# Shaping an antibody interface against an OmpA-like domain

The target is a bacterial OmpA-like domain-containing protein: MYVNFDTDQTTIRPESEPTVAEVVTLLRQHPQLRLGVEGHTDNTGSPAHNRQLSQGRAQAVVAKLTQAGIATERLRAAGFGSDKPLVANDTEPHKAQNRRVELVKL

The starting binder is an antibody Fv: VH: QVQLQQSGTELMRPGASVKISCKAFGYTFTSFGINWMKQRPGQGLDWIGYISPRLLMATNNRKFKGKATLTVDRSSSTAYMELSSLTSEDSAVYYCARPRNKKSGLAYWGQGTLVTVSA VL: DIVLTQSPTYLAVSLGQRATISCRASESIPASLAEWFHWYQQKPGQPPKLLIYRVSNLASGIPARFSGSGSRTDFTLTINPVETDDVATYYCQQEGTDSSTFGSGTKLEIK

Predicted structure:
Amino acid sequence: MYVNFDTDQTTIRPESEPTVAEVVTLLRQHPQLRLGVEGHTDNTGSPAHNRQLSQGRAQAVVAKLTQAGIATERLRAAGFGSDKPLVANDTEPHKAQNRRVELVKL
Amino acid sequence: QVQLQQSGTELMRPGASVKISCKAFGYTFTSFGINWMKQRPGQGLDWIGYISPRLLMATNNRKFKGKATLTVDRSSSTAYMELSSLTSEDSAVYYCARPRNKKSGLAYWGQGTLVTVSA
Amino acid sequence: DIVLTQSPTYLAVSLGQRATISCRASESIPASLAEWFHWYQQKPGQPPKLLIYRVSNLASGIPARFSGSGSRTDFTLTINPVETDDVATYYCQQEGTDSSTFGSGTKLEIK
Repeated sequence: MYVNFDTDQTTIRPESEPTVAEVVTLLRQHPQLRLGVEGHTDNTGSPAHNRQLSQGRAQAVVAKLTQAGIATERLRAAGFGSDKPLVANDTEPHKAQNRRVELVKL
Repeated sequence: QVQLQQSGTELMRPGASVKISCKAFGYTFTSFGINWMKQRPGQGLDWIGYISPRLLMATNNRKFKGKATLTVDRSSSTAYMELSSLTSEDSAVYYCARPRNKKSGLAYWGQGTLVTVSA
Repeated sequence: DIVLTQSPTYLAVSLGQRATISCRASESIPASLAEWFHWYQQKPGQPPKLLIYRVSNLASGIPARFSGSGSRTDFTLTINPVETDDVATYYCQQEGTDSSTFGSGTKLEIK
């Protein structure tokens, strides 16, 4: 599952709100489930900038989930900068896919 | 014209704290992060950390955790580095720097701030 | 942390000749981040000056006699031809890992 972002933004795009709602439902239905909240960037900034940005994205998603009542200990936020691209950073549409938070089972 | 202007020389006692400023001119302060470096006399450069004025997030080199604290004041376009519990090993020139653009190395450097720690 | 070892530590070159400075990383930098490798020149009493960024790109205002190359763990700065203004200390830098590091330094002199 992915939550997407605009360049240099930690604000969750409106079209990703249904995905966040689906994740809340999943976590409520499975009380033992824990998620990694993994932030990612495209390659347009320096590694240090991208690591901070990706961490901020992960934290923004965690904040949405905790605001919906999910216990913080069920969530692990991490930022990976541009280290783990989903697709090559060769076009703007591909860069847009990389500007994401991934929600993974722990 | 982009410029980073650092505060002046600091003569300090062991155990004290000092706060060094880095004032930005000629650009939108929140558009670029500020890097901090240490250079002891006759030695190379150590990266201390990076602070984003946009994100209000600081990343420290592990070697400087507990020693250096990075902050910004957006209203004065100034980055700060505070060194705590000073020892003679903290005697050095400290630099702030930023890249020219998102894909550059560190193109704009402050003039350096000499900190001397003596008994 | 990645240790960057420069060689030689001291380099004496005649005017008009080629100077070659090597920088070796102690371990591989992740492939997607290996390009974040830079070169700086520093003269006494001055801050470092950016020469080359991301391995091979010439920084603004730097003469074309400076060039950079390399990949993975081995990177090179070349000055050709060497001029008197090039007397300085040269540092490499990587910023691909969580903690950016600078090289040990190479002092260039005219013989």

The site comprises a helical stretch of the target, from Pro47 to Gln59, and loop residues including Asp8, Gly45, Ser46 and Asp83. Binder residues are marked VH or VL and numbered sequentially along each chain, without an antibody numbering scheme. All structures and binding outcomes here are predictions from modeled interfaces, not measurements. Each variant is compared with the baseline, the best design so far.

## The target helix

What happens with VH Thr59Leu and VL Asp98Glu?

Result: The variant ranks far lower. In the baseline, VH Thr59 in CDR-H2 hydrogen-bonds to target Gln52, and VL Asp98 in CDR-L3 forms a salt bridge with target Arg51. Leucine lacks the hydroxyl, while glutamate keeps the charge but lengthens its reach. Either could disturb the fit, but the variant has no reliable pose to inspect.

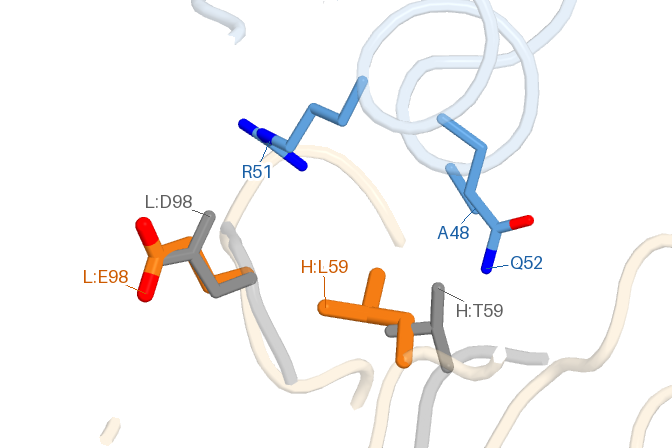
VH Thr59Leu and VL Asp98Glu beside target Ala48, Arg51 and Gln52, with old side chains gray, new ones orange and target residues blue. Each close-up shows one of several predicted models, with close polar atoms joined by dashes; the text follows the consensus of the predictions, so the two can differ.

How do VH Tyr50Ser and Ala58Thr fare with VL Glu95Tyr and Thr97Leu?

Result: Together they are predicted to diminish binding greatly, and their placement is uncertain. VH Tyr50 lies against target Ala48, His49 and Gln52, a surface too broad for serine to cover. VH Ala58 only grazes target Gln52, VL Glu95 rests on target Pro47, and VL Thr97 makes a backbone hydrogen bond to target Arg51. Losing the tyrosine ring is a plausible cause, though it is not isolated.

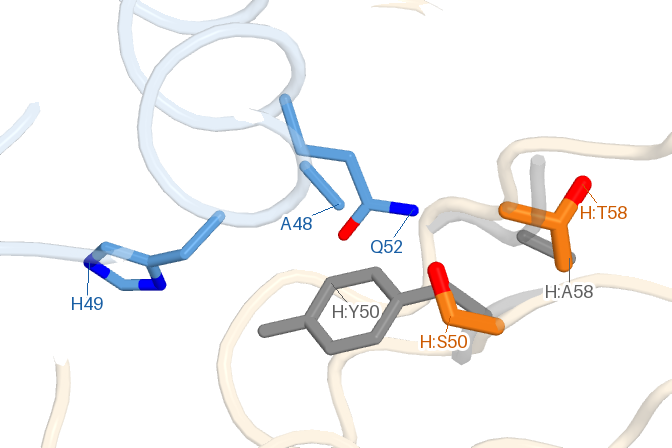
VH Tyr50Ser and Ala58Thr, laid onto the earlier design's pose, near target Ala48, His49 and Gln52.

## CDR-H3 and the target loops

What does VH Lys102Tyr do alone?

Result: It ranks far below the baseline and yields no dependable pose. The lysine forms a salt bridge with target Asp8. Neutral tyrosine cannot replace that pairing, which suggests the positive charge helps position the binder.

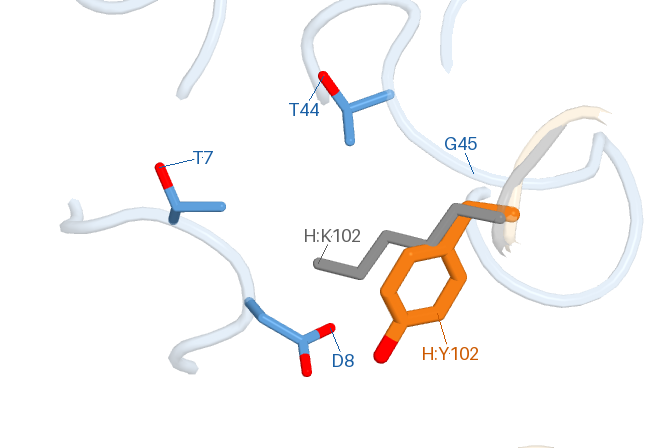
VH Lys102Tyr near target Thr7, Asp8, Thr44 and Gly45.

And VH Lys102Asp?

Result: Predicted binding again falls sharply, with no settled pose. Aspartate removes the same salt bridge and could repel target Asp8. Since tyrosine also fares badly, the lost lysine may be explanation enough.

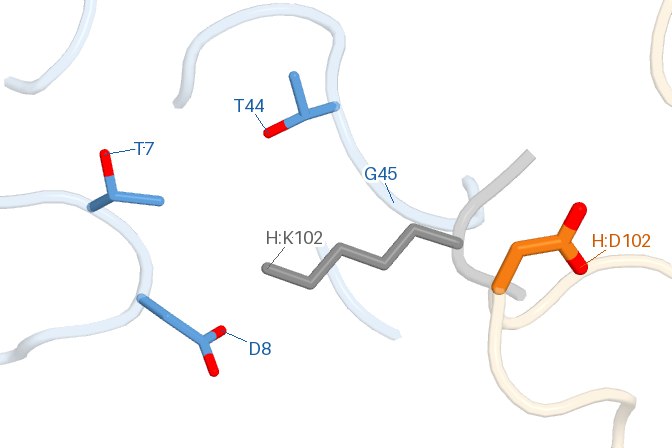
VH Lys102Asp near target Thr7, Asp8, Thr44 and Gly45.

What comes of VH Thr59Arg, Lys102Thr and Lys103Arg with VL Gly96Asp?

Result: This combination ranks much lower and cannot be placed with confidence. It replaces the side chains bonded to target Gln52 and Asp8, and alters VL Gly96, which has a backbone hydrogen bond to target Arg51. VH Lys103 only brushes target Asn43 and Thr44. Removing VH Lys102 could suffice, so little can be concluded about the rest.

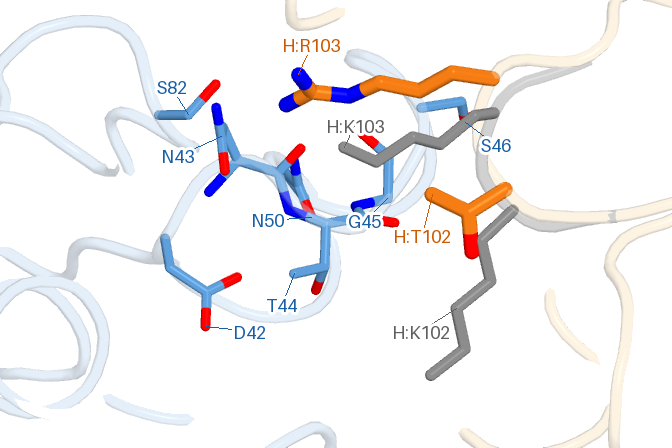
VH Lys102Thr and Lys103Arg, laid onto the earlier design's pose, near target Asp42, Asn43, Thr44 and Gly45.

How about VH Ile51Ser, Lys102Leu and Lys103Asn with VL Trp36His?

Result: The set is predicted to diminish binding severely, leaving the pose unresolved. VH Ile51 and Lys103 are peripheral, but leucine cannot form the salt bridge to target Asp8. Histidine also offers less surface than the framework residue VL Trp36, which covers target Gly45, Ser46 and Pro47. These effects cannot be separated.

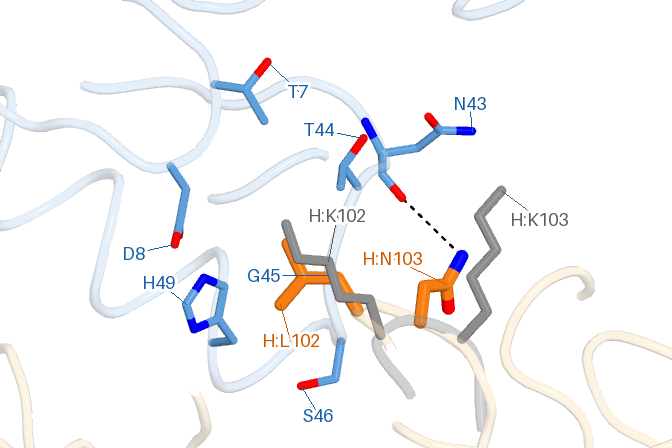
VH Lys102Leu and Lys103Asn near target Asp8, Asn43, Thr44 and Gly45.

## CDR-H2 and the VL loops

What is the effect of VH Leu55Phe?

Result: The ranking is essentially unchanged, so leucine stays. Phenylalanine preserves the packing against target Gln52 and Leu53 and also reaches Thr10. Elsewhere, VH Arg54 gains a salt bridge to target Asp8 and VL Thr97 leans on target Arg51, but VH Tyr50 loses its backbone hydrogen bond to target Gln52. The gains and the loss may offset each other.

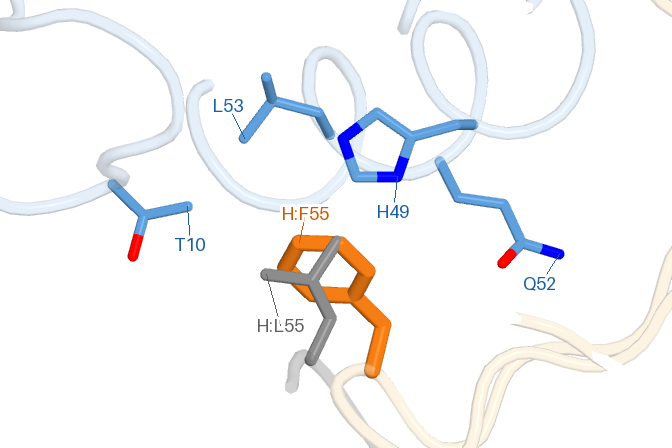
VH Leu55Phe beside target Thr10, His49, Gln52 and Leu53.

Where do VL Ser32His and Phe37Leu leave the design?

Result: The pair is predicted to boost binding and becomes the baseline. VL Ser32 in CDR-L1 scarcely reaches target Ser82 and Asp83, whereas the longer histidine both hydrogen-bonds to Asp83 and packs against it. VL position 37, in the framework, makes no lasting target contact with either side chain. Histidine is the likelier contributor, though it is not tested alone. The gain comes despite VH Tyr50 losing its backbone hydrogen bond to target Gln52 and VH Leu55 slipping off target Leu53.

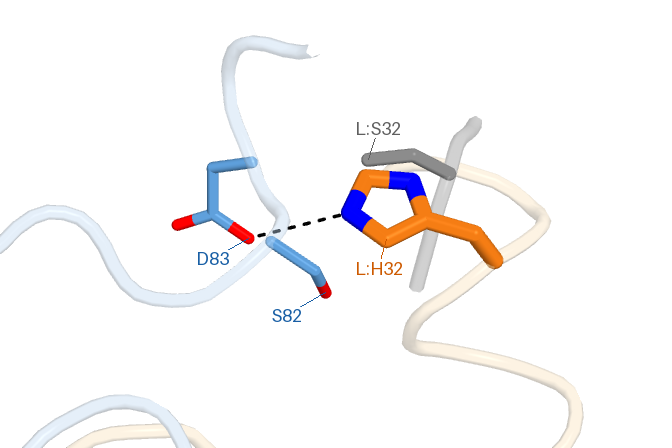
VL Ser32His beside target Ser82 and Asp83.

What follows from VH Thr59Asn with VL Gly96Tyr?

Result: The variant ranks far lower, with no trustworthy pose. Asparagine is polar but may not reproduce threonine's hydrogen bond to target Gln52. VL Gly96 now sits lightly against target Pro47 and Ala48, where a tyrosine ring might lack room. Either substitution could be responsible.

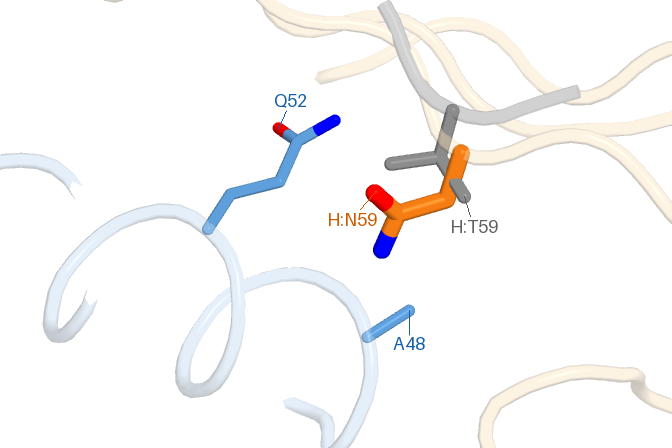
VH Thr59Asn near target Ala48 and Gln52.

What does VL Thr97Ser change?

Result: It ranks higher and is carried forward. Threonine packs against target Pro47, while serine contacts both Pro47 and Arg51. Dropping the branching methyl group may let CDR-L3 settle more comfortably against the helix.

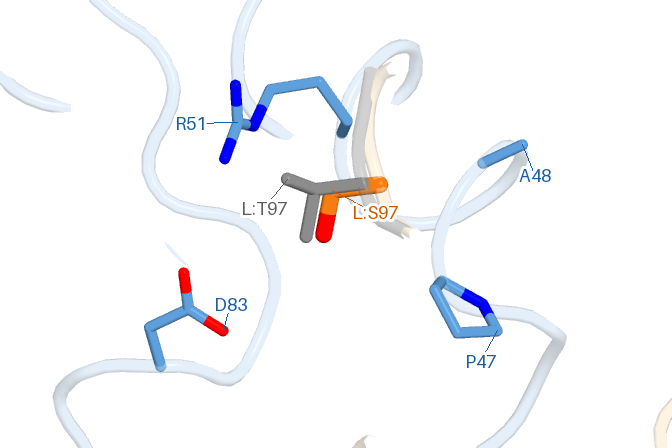
VL Thr97Ser beside target Pro47, Ala48, Arg51 and Asp83.

## Around VH position 57

How does VH Met57Leu compare?

Result: It is predicted to diminish binding. Leucine retains the backbone hydrogen bond and packing with target Gln52 but loses contact with Gln55. Methionine's longer, flexible chain seems better suited to spanning these neighbors on successive helical turns.

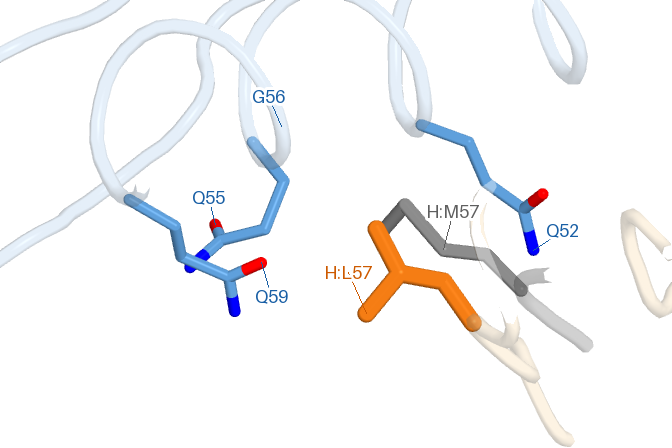
VH Met57Leu beside target Gln52, Gln55, Gly56 and Gln59.

What about VH Met57Asp with Ala58Thr?

Result: This pair ranks far lower. Aspartate, like leucine, keeps the contacts with target Gln52 and misses Gln55, while VH position 58 still only grazes Gln52. VL Ser97 gains a hydrogen bond to target Asp83 but leaves Pro47. A short, charged side chain in a packing position may explain the larger drop, though the accompanying threonine is not controlled for.

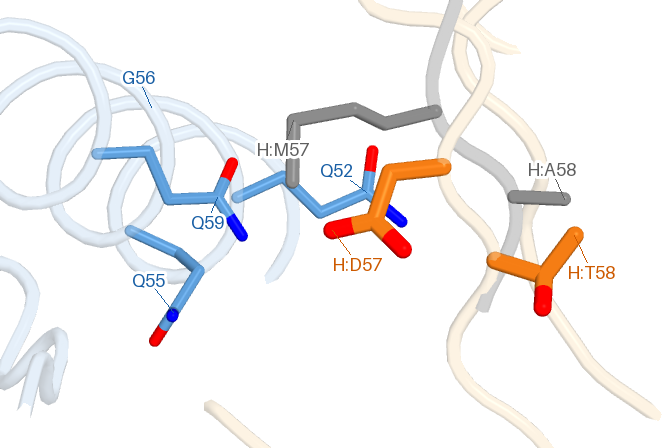
VH Met57Asp and Ala58Thr beside target Gln52, Gln55, Gly56 and Gln59.

What if VH Met57Asp and Ala58Thr are joined by VH Lys102Arg and VL His32Tyr?

Result: Predicted binding is far weaker than the baseline's, and no clear pose emerges. Arginine keeps a positive charge that could pair with target Asp8, but has a different shape, and tyrosine replaces the histidine bonded to target Asp83. Because the first two substitutions already fare badly together, neither addition can be judged separately.

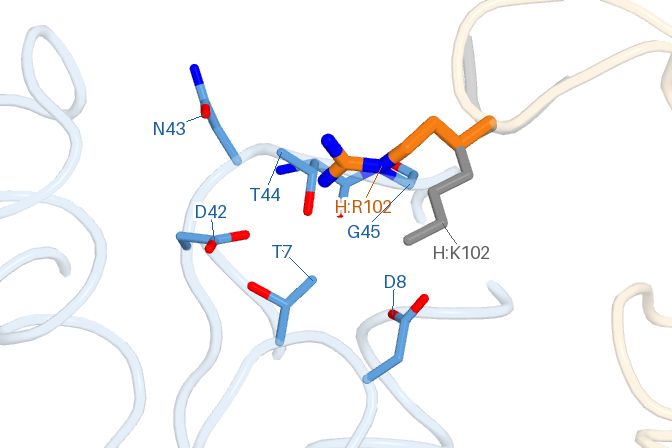
VH Lys102Arg, laid onto the earlier design's pose, near target Thr7, Asp8, Asn43 and Thr44.

## Loops and framework

How do VH Arg54Gln, Ala58Thr and Leu106Pro fare with VL Ile29Leu?

Result: The variant ranks higher, and all four substitutions enter the baseline. VH Gln54 hydrogen-bonds to the backbone of target Asp8 just as arginine does, so that bond needs no charge. VH position 58 remains marginal, and VH position 106 and VL position 29 make no persistent target contact before or after. The contacts do not explain the gain. Threonine is tolerated here at VH position 58, which points further toward VH Met57Asp as the earlier liability.

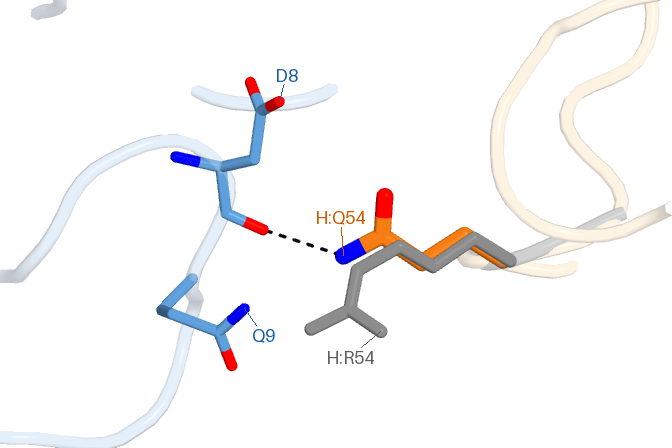
VH Arg54Gln beside target Asp8 and Gln9.

What happens with VL Trp36Ser and Ser97Trp?

Result: They are predicted to diminish binding markedly and are not kept. VL Ser36 touches target Pro47 but no longer covers Gly45 and Ser46. VL Trp97 still contacts target Pro47 and Arg51, yet VL Asp98 loses its salt bridge to Arg51 and VH Leu55 loses a regained contact with target Leu53. New hydrogen bonds from VL Arg54 to the backbone of target Asn43 and Gly45 apparently do not compensate. Lost coverage and crowding are both plausible causes.

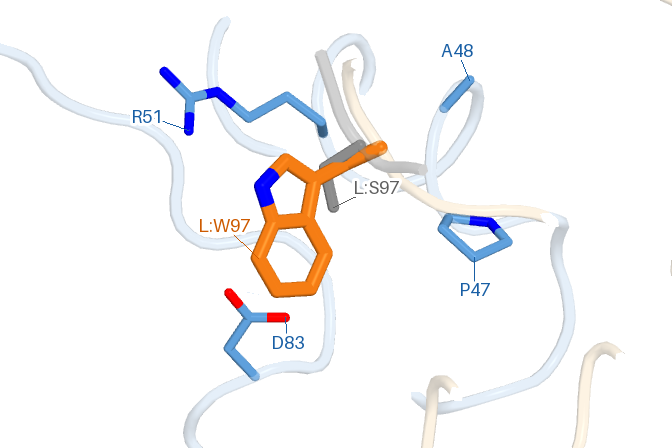
VL Ser97Trp beside target Pro47, Ala48, Arg51 and Asp83.

## What the target wants from a binder

The best design carries VH Arg54Gln, Ala58Thr and Leu106Pro with VL Ile29Leu, Ser32His, Phe37Leu and Thr97Ser. It ranks far above the start and has a confidently predicted interface.

Its sequence is: VH: QVQLQQSGTELMRPGASVKISCKAFGYTFTSFGINWMKQRPGQGLDWIGYISPQLLMTTNNRKFKGKATLTVDRSSSTAYMELSSLTSEDSAVYYCARPRNKKSGPAYWGQGTLVTVSA VL: DIVLTQSPTYLAVSLGQRATISCRASESLPAHLAEWLHWYQQKPGQPPKLLIYRVSNLASGIPARFSGSGSRTDFTLTINPVETDDVATYYCQQEGSDSSTFGSGTKLEIK

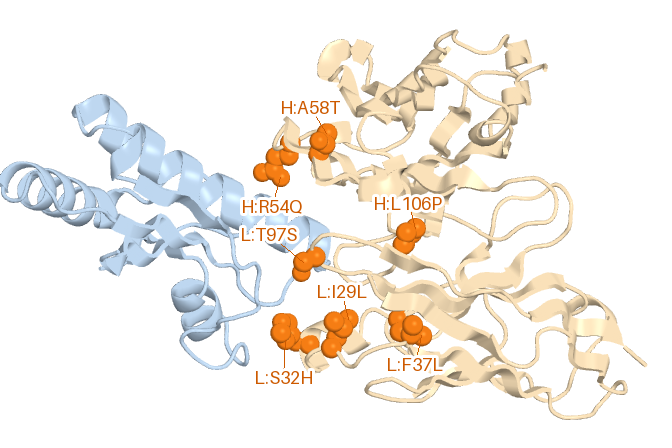
The whole final complex, with the target pale blue, the binder pale orange and side chains that differ from the start as orange spheres.

Along the helix, the predictions favor surrounding target Gln52 with an aromatic ring at VH Tyr50, leucine or phenylalanine at VH position 55, a long flexible chain at VH Met57 and a hydroxyl at VH Thr59. They favor opposite charges at VH Lys102 for target Asp8 and at VL Asp98 for target Arg51, while neutral VH Gln54 suffices for the Asp8 backbone. Around target Pro47, they favor the hydrophobic surfaces of VL Leu33 and Trp36 alongside a small VL Ser97, with VL His32 reaching out to target Asp83.

Single substitutions give the firmest guidance: keep serine over threonine at VL position 97, and avoid shortening VH Met57 or removing the positive charge of VH Lys102. Replacing VH Tyr50, VH Thr59, VL Trp36, VL Gly96 or VL Asp98 also looks risky, though that evidence comes only from combined substitutions.